# A nanobody on the sheet and helices of a HicB-like antitoxin

The surface covered by this nanobody joins a patch of β-sheet, bearing aromatic and acidic side chains, to a largely hydrophobic helical face. It belongs to a HicB-like antitoxin domain-containing protein from the Patescibacteria group. All structures and binding effects described here are computed, and none is measured.

Target sequence: MVKQLILTTKIWKEGRWFVAYSPEFEVASQGKTKEEAEKNLKIAINLFLETAKKKGTLLQILKESGFIKEKNDWLMPSIIIFPFEVKV

Starting nanobody: DVQLQASGGGSVQAGGSLRLSCVASQNVEDFVVLGWYRQVPGSQRERVALIIGSRIKYAGSVEGRFTISRDNAKNSIYLQMNNLKPEDSAVYYCRAQGLLPYWGQGTQVTVSS

The predicted pose of the binder on its target:
Amino acid sequence: MVKQLILTTKIWKEGRWFVAYSPEFEVASQGKTKEEAEKNLKIAINLFLETAKKKGTLLQILKESGFIKEKNDWLMPSIIIFPFEVKV
Amino acid sequence: DVQLQASGGGSVQAGGSLRLSCVASQNVEDFVVLGWYRQVPGSQRERVALIIGSRIKYAGSVEGRFTISRDNAKNSIYLQMNNLKPEDSAVYYCRAQGLLPYWGQGTQVTVSS
């Protein structure tokens, strides 16, 4: 069975570039569009996880990132997104 | 392959200051995430401060006391630590991430009461 990790992404603009960031792994990438930045982030995450697998550190990295192993599956941390009103 | 060399640790009394340095073997402008982490033996490594693009994030326990910065001309990342407390005692590691993340070897900080 193919295992999937559910990840979150924050994307924002800095000058002419977009930065895409994975809070779970603390990995980021850049691109000239939001789509390019996200694509580059997926590439960076794939390389990060493959390197961790080759080094034998993948399980440690997943635990440190807040994933929980249950019955041979990895469950992501609970993520809650809620509206919050502020006066600015 | 990227190498990071951390330095600047030492022993200080509570209330003192230290400045950590991390020199990279390539331009720090090439990295999207730069940071400092710390670890006490037997515990998980914890985030202290990150530069993500142009944004800076601090752990709540150090905000207002620590300042992360970089000097692109010297290929260096710094952590200025003021008003140090015994609970700041740890091995401090720098980290830089371009395509892959790289870690420095660590520098010990010890804060006495």

Numbering runs sequentially along each chain, without an antibody scheme. The nanobody's CDR2 lies over target Trp12, Glu14 and Tyr21. Its CDR1, framework and CDR3 meet the target stretch from Phe25 to Gln30, and CDR3 also reaches the helix carrying Ala44, Leu47 and Phe48. Every change is made in the nanobody, and each variant is compared with the template, the best design up to that point.

## The strand around target Ala28

Val32Asp + Leu50His + Leu100Asn is predicted to weaken binding. In the template, Val32 rests against target Ala28, Ser29 and Gln30, Leu50 grazes target Tyr21 and Glu26, and Leu100 leans on target Leu47. The variant has no reliable bound structure. Making three greasy side chains polar may sacrifice hydrophobic burial, but no single change can be blamed.

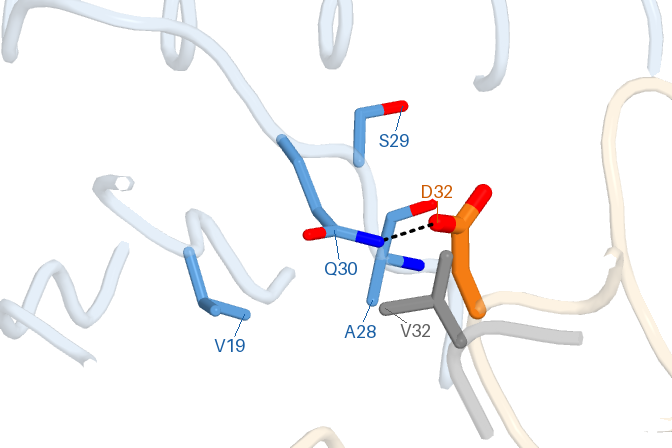
Val32Asp beside target Ala28, Ser29 and Gln30, with the old side chain gray, the new one orange and target residues blue. Here and below, any dashes link polar atoms that lie close in one sampled model; the text follows the consensus of the predictions, so the two can differ.

Arg95Lys + Gln97Asn is computed to be strongly unfavorable. Arg95 hydrogen-bonds to the backbone of target Phe25 and Glu26, and Gln97 to that of target Ala28. After the changes, the nanobody cannot be placed with confidence. Both replacements look conservative, yet each is shorter, and lysine lacks arginine's spread of donors. Reach and geometry probably matter here.

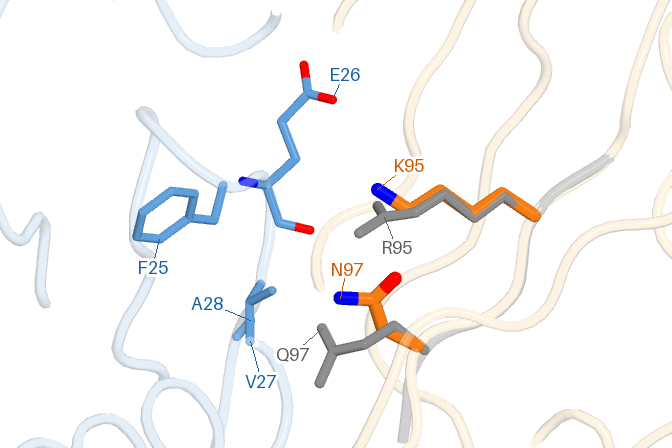
Arg95Lys and Gln97Asn near target Phe25 to Ala28, with the variant laid onto the earlier design's pose.

Val32Asn + Ser54Gln is predicted to be helpful. Asn32 trades valine's broader packing for a hydrogen bond to the backbone of target Ala28, against which it still rests. Gln54 keeps the backbone bond to target Glu14 and replaces serine's other bond with packing. Nanobody Val33 also gains contact with target Tyr21. A neutral amide plausibly suits the strand's exposed backbone, although the two changes share the credit. This variant becomes the template.

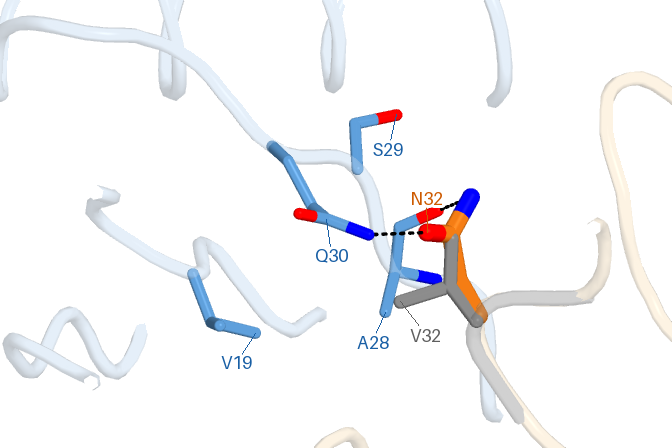
Val32Asn with target Val19, Ala28, Ser29 and Gln30.

Val33Trp is predicted to weaken binding sharply. Val33 fits against target Tyr21 and Ala28, whereas tryptophan leaves no dependable docking arrangement. The indole is probably too large for this space.

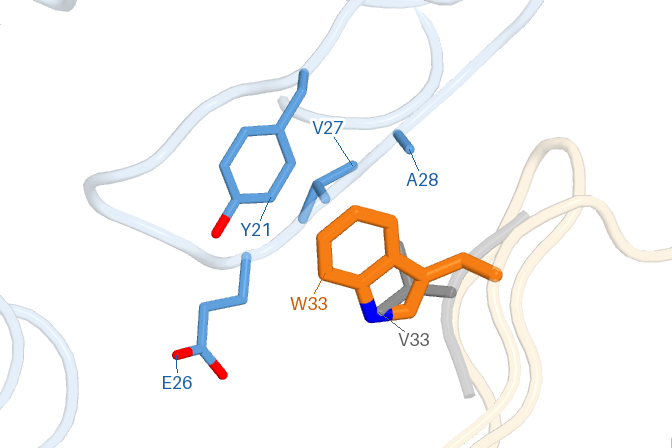
Val33Trp near target Tyr21, Glu26, Val27 and Ala28.

## CDR2 and the face of the sheet

Ile52Val is predicted to be harmless, with no clear gain. Both side chains lie against target Trp12 and Tyr21, so these rings seem content with one carbon less. The template keeps isoleucine.

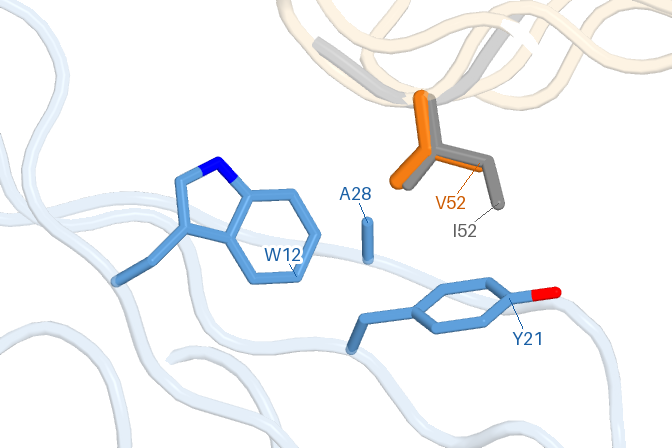
Ile52Val beside target Trp12 and Tyr21.

For Ile52Met + Gln97Met + Leu100Phe, the predicted effect is very harmful. No trustworthy complex emerges to compare with the template's contacts at target Trp12, Tyr21, Ala28 and Leu47. Methionine cannot reproduce the side-chain hydrogen bonding of Gln97, which is one possible cause among three changes.

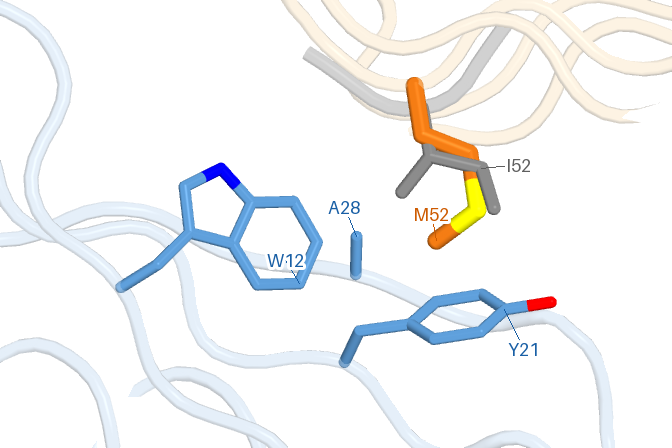
Ile52Met near target Trp12 and Tyr21, with the variant laid onto the earlier design's pose.

Ile52Val + Gly53Pro + Arg95Pro is computed to be highly unfavorable. Its binding geometry is uncertain. Since Val52 is tolerated alone, suspicion falls on the prolines. One stiffens a glycine position that just brushes target Glu14, and the other removes the arginine that grips the backbone of target Phe25 and Glu26.

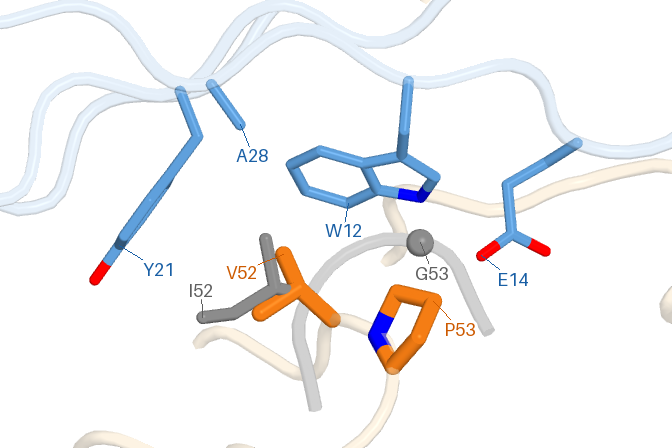
Ile52Val and Gly53Pro near target Trp12, Glu14 and Tyr21.

Gly53Leu + Arg55Lys + Pro101Arg is predicted to be harmful. Leu53 reaches target Val19 and Gln30, while Lys55 stays on target Trp12 and adds a backbone bond to Glu14. Arg101 keeps proline's contact with target Phe48 and bonds to the Phe25 backbone, and nanobody Arg95 gains a salt bridge to target Glu26. However, nanobody Val33, Tyr37 and Gln44 lose their packing on target Tyr21, Glu26 and Glu64, respectively. The new contacts may come at the expense of the wider fit.

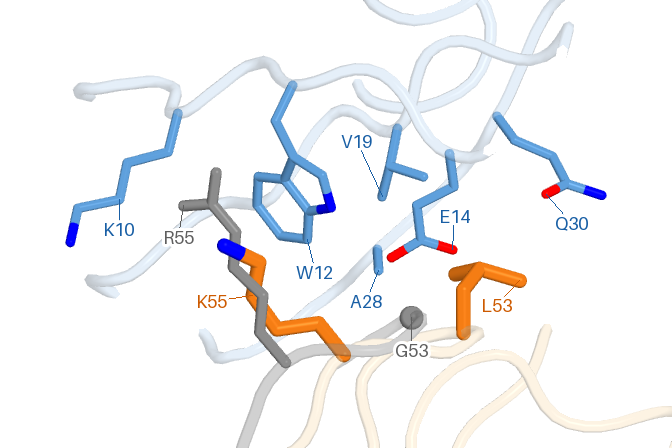
Gly53Leu and Arg55Lys among target Trp12, Glu14, Val19 and Gln30.

Gly53Arg alone is predicted to strengthen binding. Where glycine hardly meets the target, arginine lies along target Val19 and Gln30 and hydrogen-bonds to the latter. Its long stem appears to cover unused surface while its tip finds a polar partner. Arg53 joins the template.

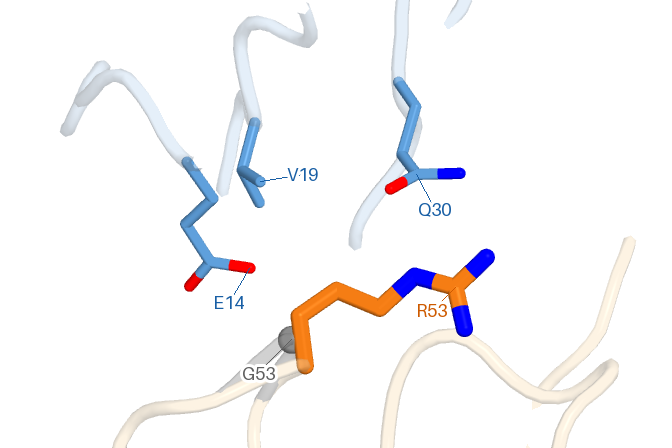
Gly53Arg with target Glu14, Val19 and Gln30.

Arg53Ala + Pro101Val is computed to be roughly neutral. Ala53 loses target Gln30 but still touches Val19. Val101 takes over proline's contact with target Phe48, and nanobody Leu99 slips off target Ala44. Covering Val19 may matter more than bonding to Gln30, unless Val101 is masking a loss. The template stands.

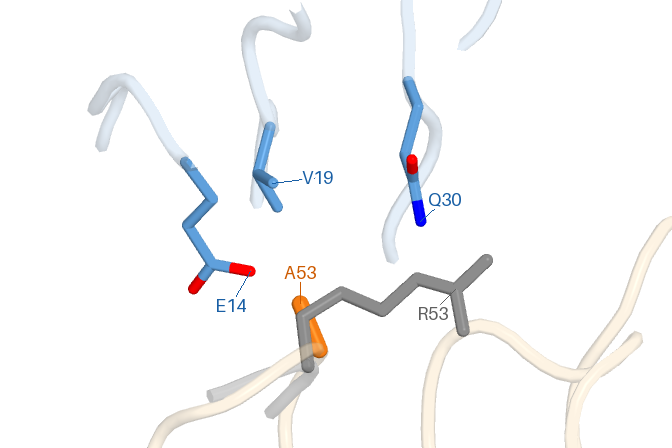
Arg53Ala near target Glu14, Val19 and Gln30.

## CDR3, the helix and neighboring loops

A large loss of binding is predicted for Gln54Asn + Leu99Gly + Pro101Lys. Asn54 retains target Glu14 and adds a hydrogen bond to it, and Lys101 stays on target Phe48 while bonding to the Phe25 backbone. Gly99, however, gives up leucine's hold on target Ala44 and Leu47, keeping only a faint touch on the latter. Nanobody Arg95 loses its Phe25 bond and Glu26 packing, and Val33 leaves target Tyr21. Stripping the helix of hydrophobic cover is a likely cost, and Lys101 may compete with Arg95 for the same backbone.

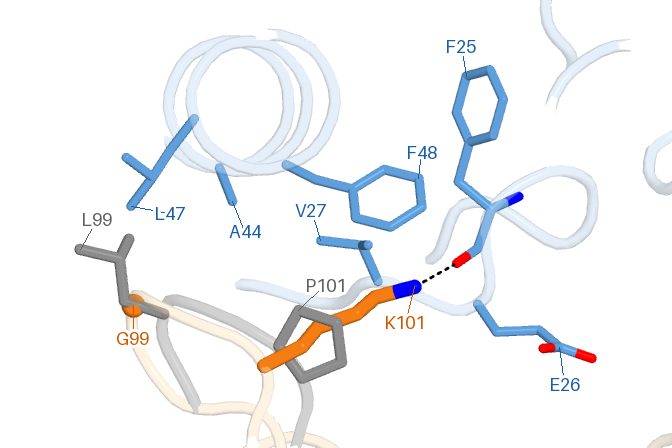
Leu99Gly and Pro101Lys near target Phe25, Ala44, Leu47 and Phe48.

Asn32Tyr + Ile52Thr + Leu99Ile is predicted to be very harmful. The model settles on no convincing complex. The changes remove the amide bonded to target Ala28, put a hydroxyl beside target Trp12 and Tyr21, and reshape the side chain on the helix. Their separate effects are unknown.

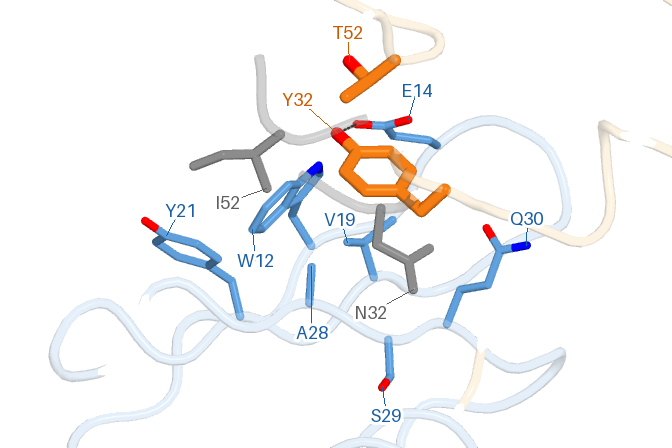
Asn32Tyr and Ile52Thr near target Trp12, Tyr21, Ala28 and Gln30.

Glu29Asp + Gly98Ile + Pro101Val is computed to be favorable. Nanobody position 29 has no lasting target contact in either form, Ile98 only skims target Ala28 as glycine does, and Val101 remains on target Phe48. Nanobody Val33 loses target Tyr21. These contacts do not explain the gain, which might instead reflect loop shape. All three changes enter the template.

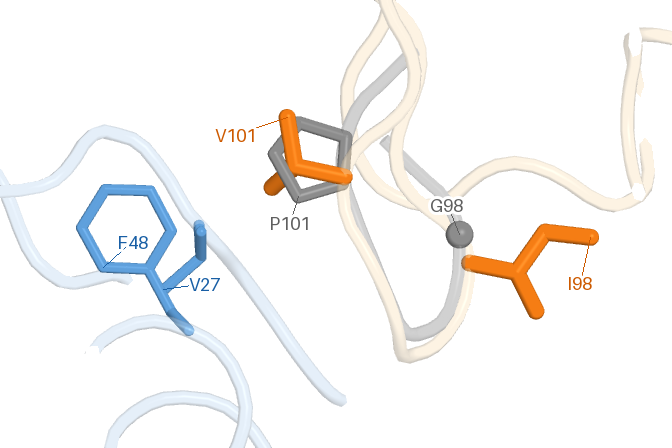
Gly98Ile and Pro101Val with target Val27 and Phe48.

## Around target Glu26 and the flanking hydrophobic patches

Arg95Tyr is predicted to weaken binding greatly. Tyrosine still packs on target Glu26 and bonds to its backbone, but the bond to target Phe25 disappears. Nanobody Tyr37 also loses its hydrogen bond and packing with Glu26. Relief of a like-charge approach between nanobody Lys57 and target Lys10 does not compensate. This single change suggests that arginine's branched, positive tip supports the whole network around Glu26.

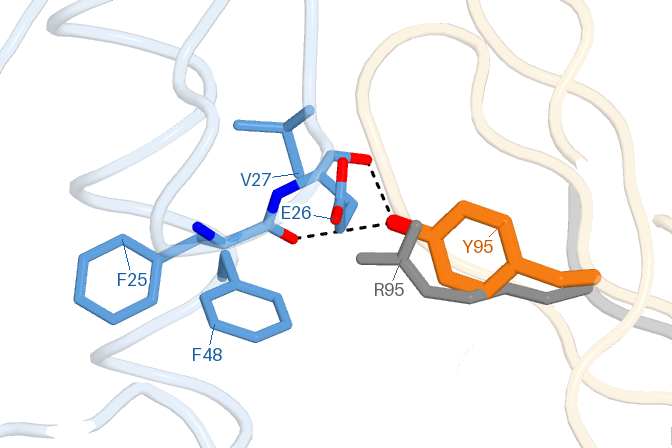
Arg95Tyr beside target Phe25, Glu26, Val27 and Phe48.

The pair Val33Leu + Arg95Asn is computed to be strongly unfavorable. Leu33 preserves valine's contacts with target Val27 and Ala28, but Asn95 has no stable partner on the target. Nanobody Asn32 loses its bond to the Ala28 backbone, and Leu50 leaves target Glu26. New packing elsewhere, including nanobody Leu99 on target Ile43, is not enough. Asparagine is probably too short to do arginine's job.

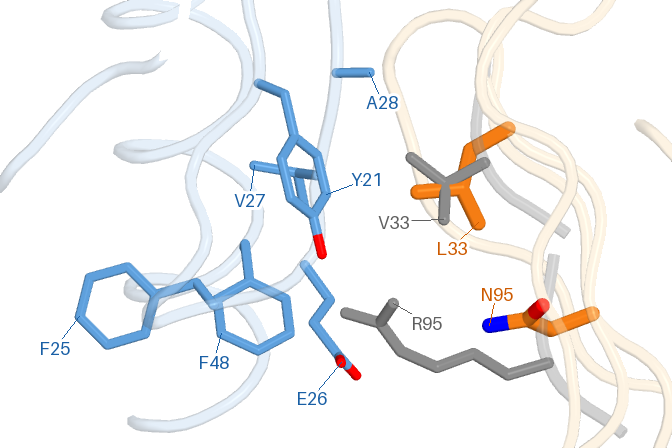
Val33Leu and Arg95Asn near target Phe25, Glu26, Val27 and Ala28.

Asp29Glu + Val33Ile + Arg53Gly is predicted to be harmful. Nanobody position 29 remains out of steady contact. Ile33 adds target Tyr21 to valine's partners, and nanobody Asn32 and Leu99 pick up target Ser29 and Ile43. Gly53, though, abandons target Val19. That loss fits the earlier benefit of replacing glycine, but it is not isolated here.

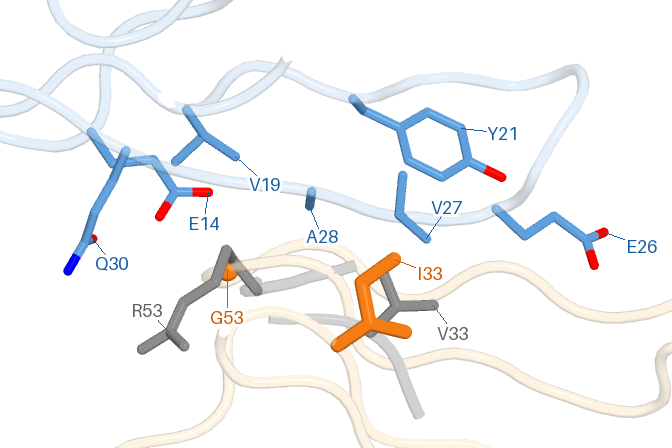
Val33Ile and Arg53Gly among target Val19, Tyr21, Val27 and Ala28.

Leu100Phe is predicted to leave binding about unchanged. Ring and aliphatic chain both rest on target Leu47, so the extra bulk seems to add nothing. This also suggests that the methionines account for the earlier loss in the variant containing Phe100. The template keeps leucine.

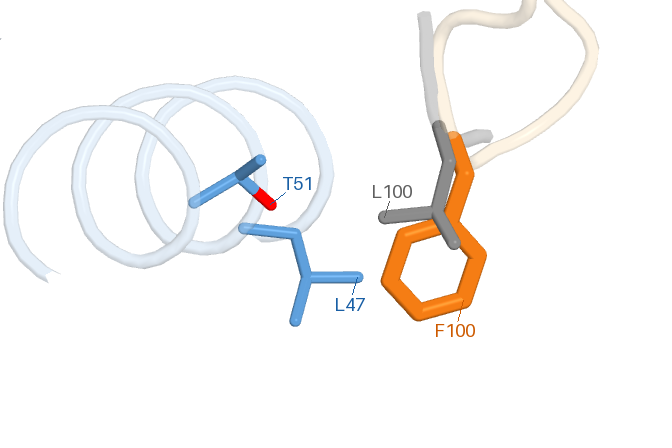
Leu100Phe beside target Leu47 and Thr51.

## What the surface asks of a binder

The best design carries Glu29Asp + Val32Asn + Gly53Arg + Ser54Gln + Gly98Ile + Pro101Val. It is predicted to bind far better than the starting nanobody, with moderate confidence in the modelled interface.

Final nanobody: DVQLQASGGGSVQAGGSLRLSCVASQNVDDFNVLGWYRQVPGSQRERVALIIRQRIKYAGSVEGRFTISRDNAKNSIYLQMNNLKPEDSAVYYCRAQILLVYWGQGTQVTVSS

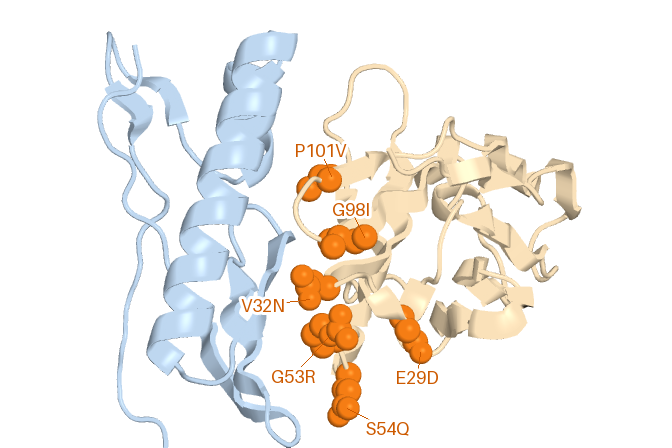
The final complex, with the target pale blue, the nanobody pale orange and side chains that differ from the start as orange spheres.

The predictions favor hydrogen bonds to the target backbone from Phe25 to Ala28, supplied by nanobody Arg95, Gln97 and Asn32. Every variant replacing Arg95 fares far worse. Framework Tyr37 and Arg47, never changed here, provide a hydrogen bond and a salt bridge to target Glu26.

Around this polar center, the models prefer modest hydrophobic side chains: valine at nanobody position 33, isoleucine or valine at 52 against target Trp12 and Tyr21, and Leu99, leucine or phenylalanine at 100, and valine or proline at 101 along the helix. Position 53 appears best with a side chain covering target Val19, with arginine the best supported, while Gln54 holds target Glu14.

The predictions argue against great bulk at position 33 and against replacing Arg95. More tentatively, since these changes come only in combinations, they discourage replacing Gln97, stripping hydrophobic cover from the helix, and placing a positive charge at 101.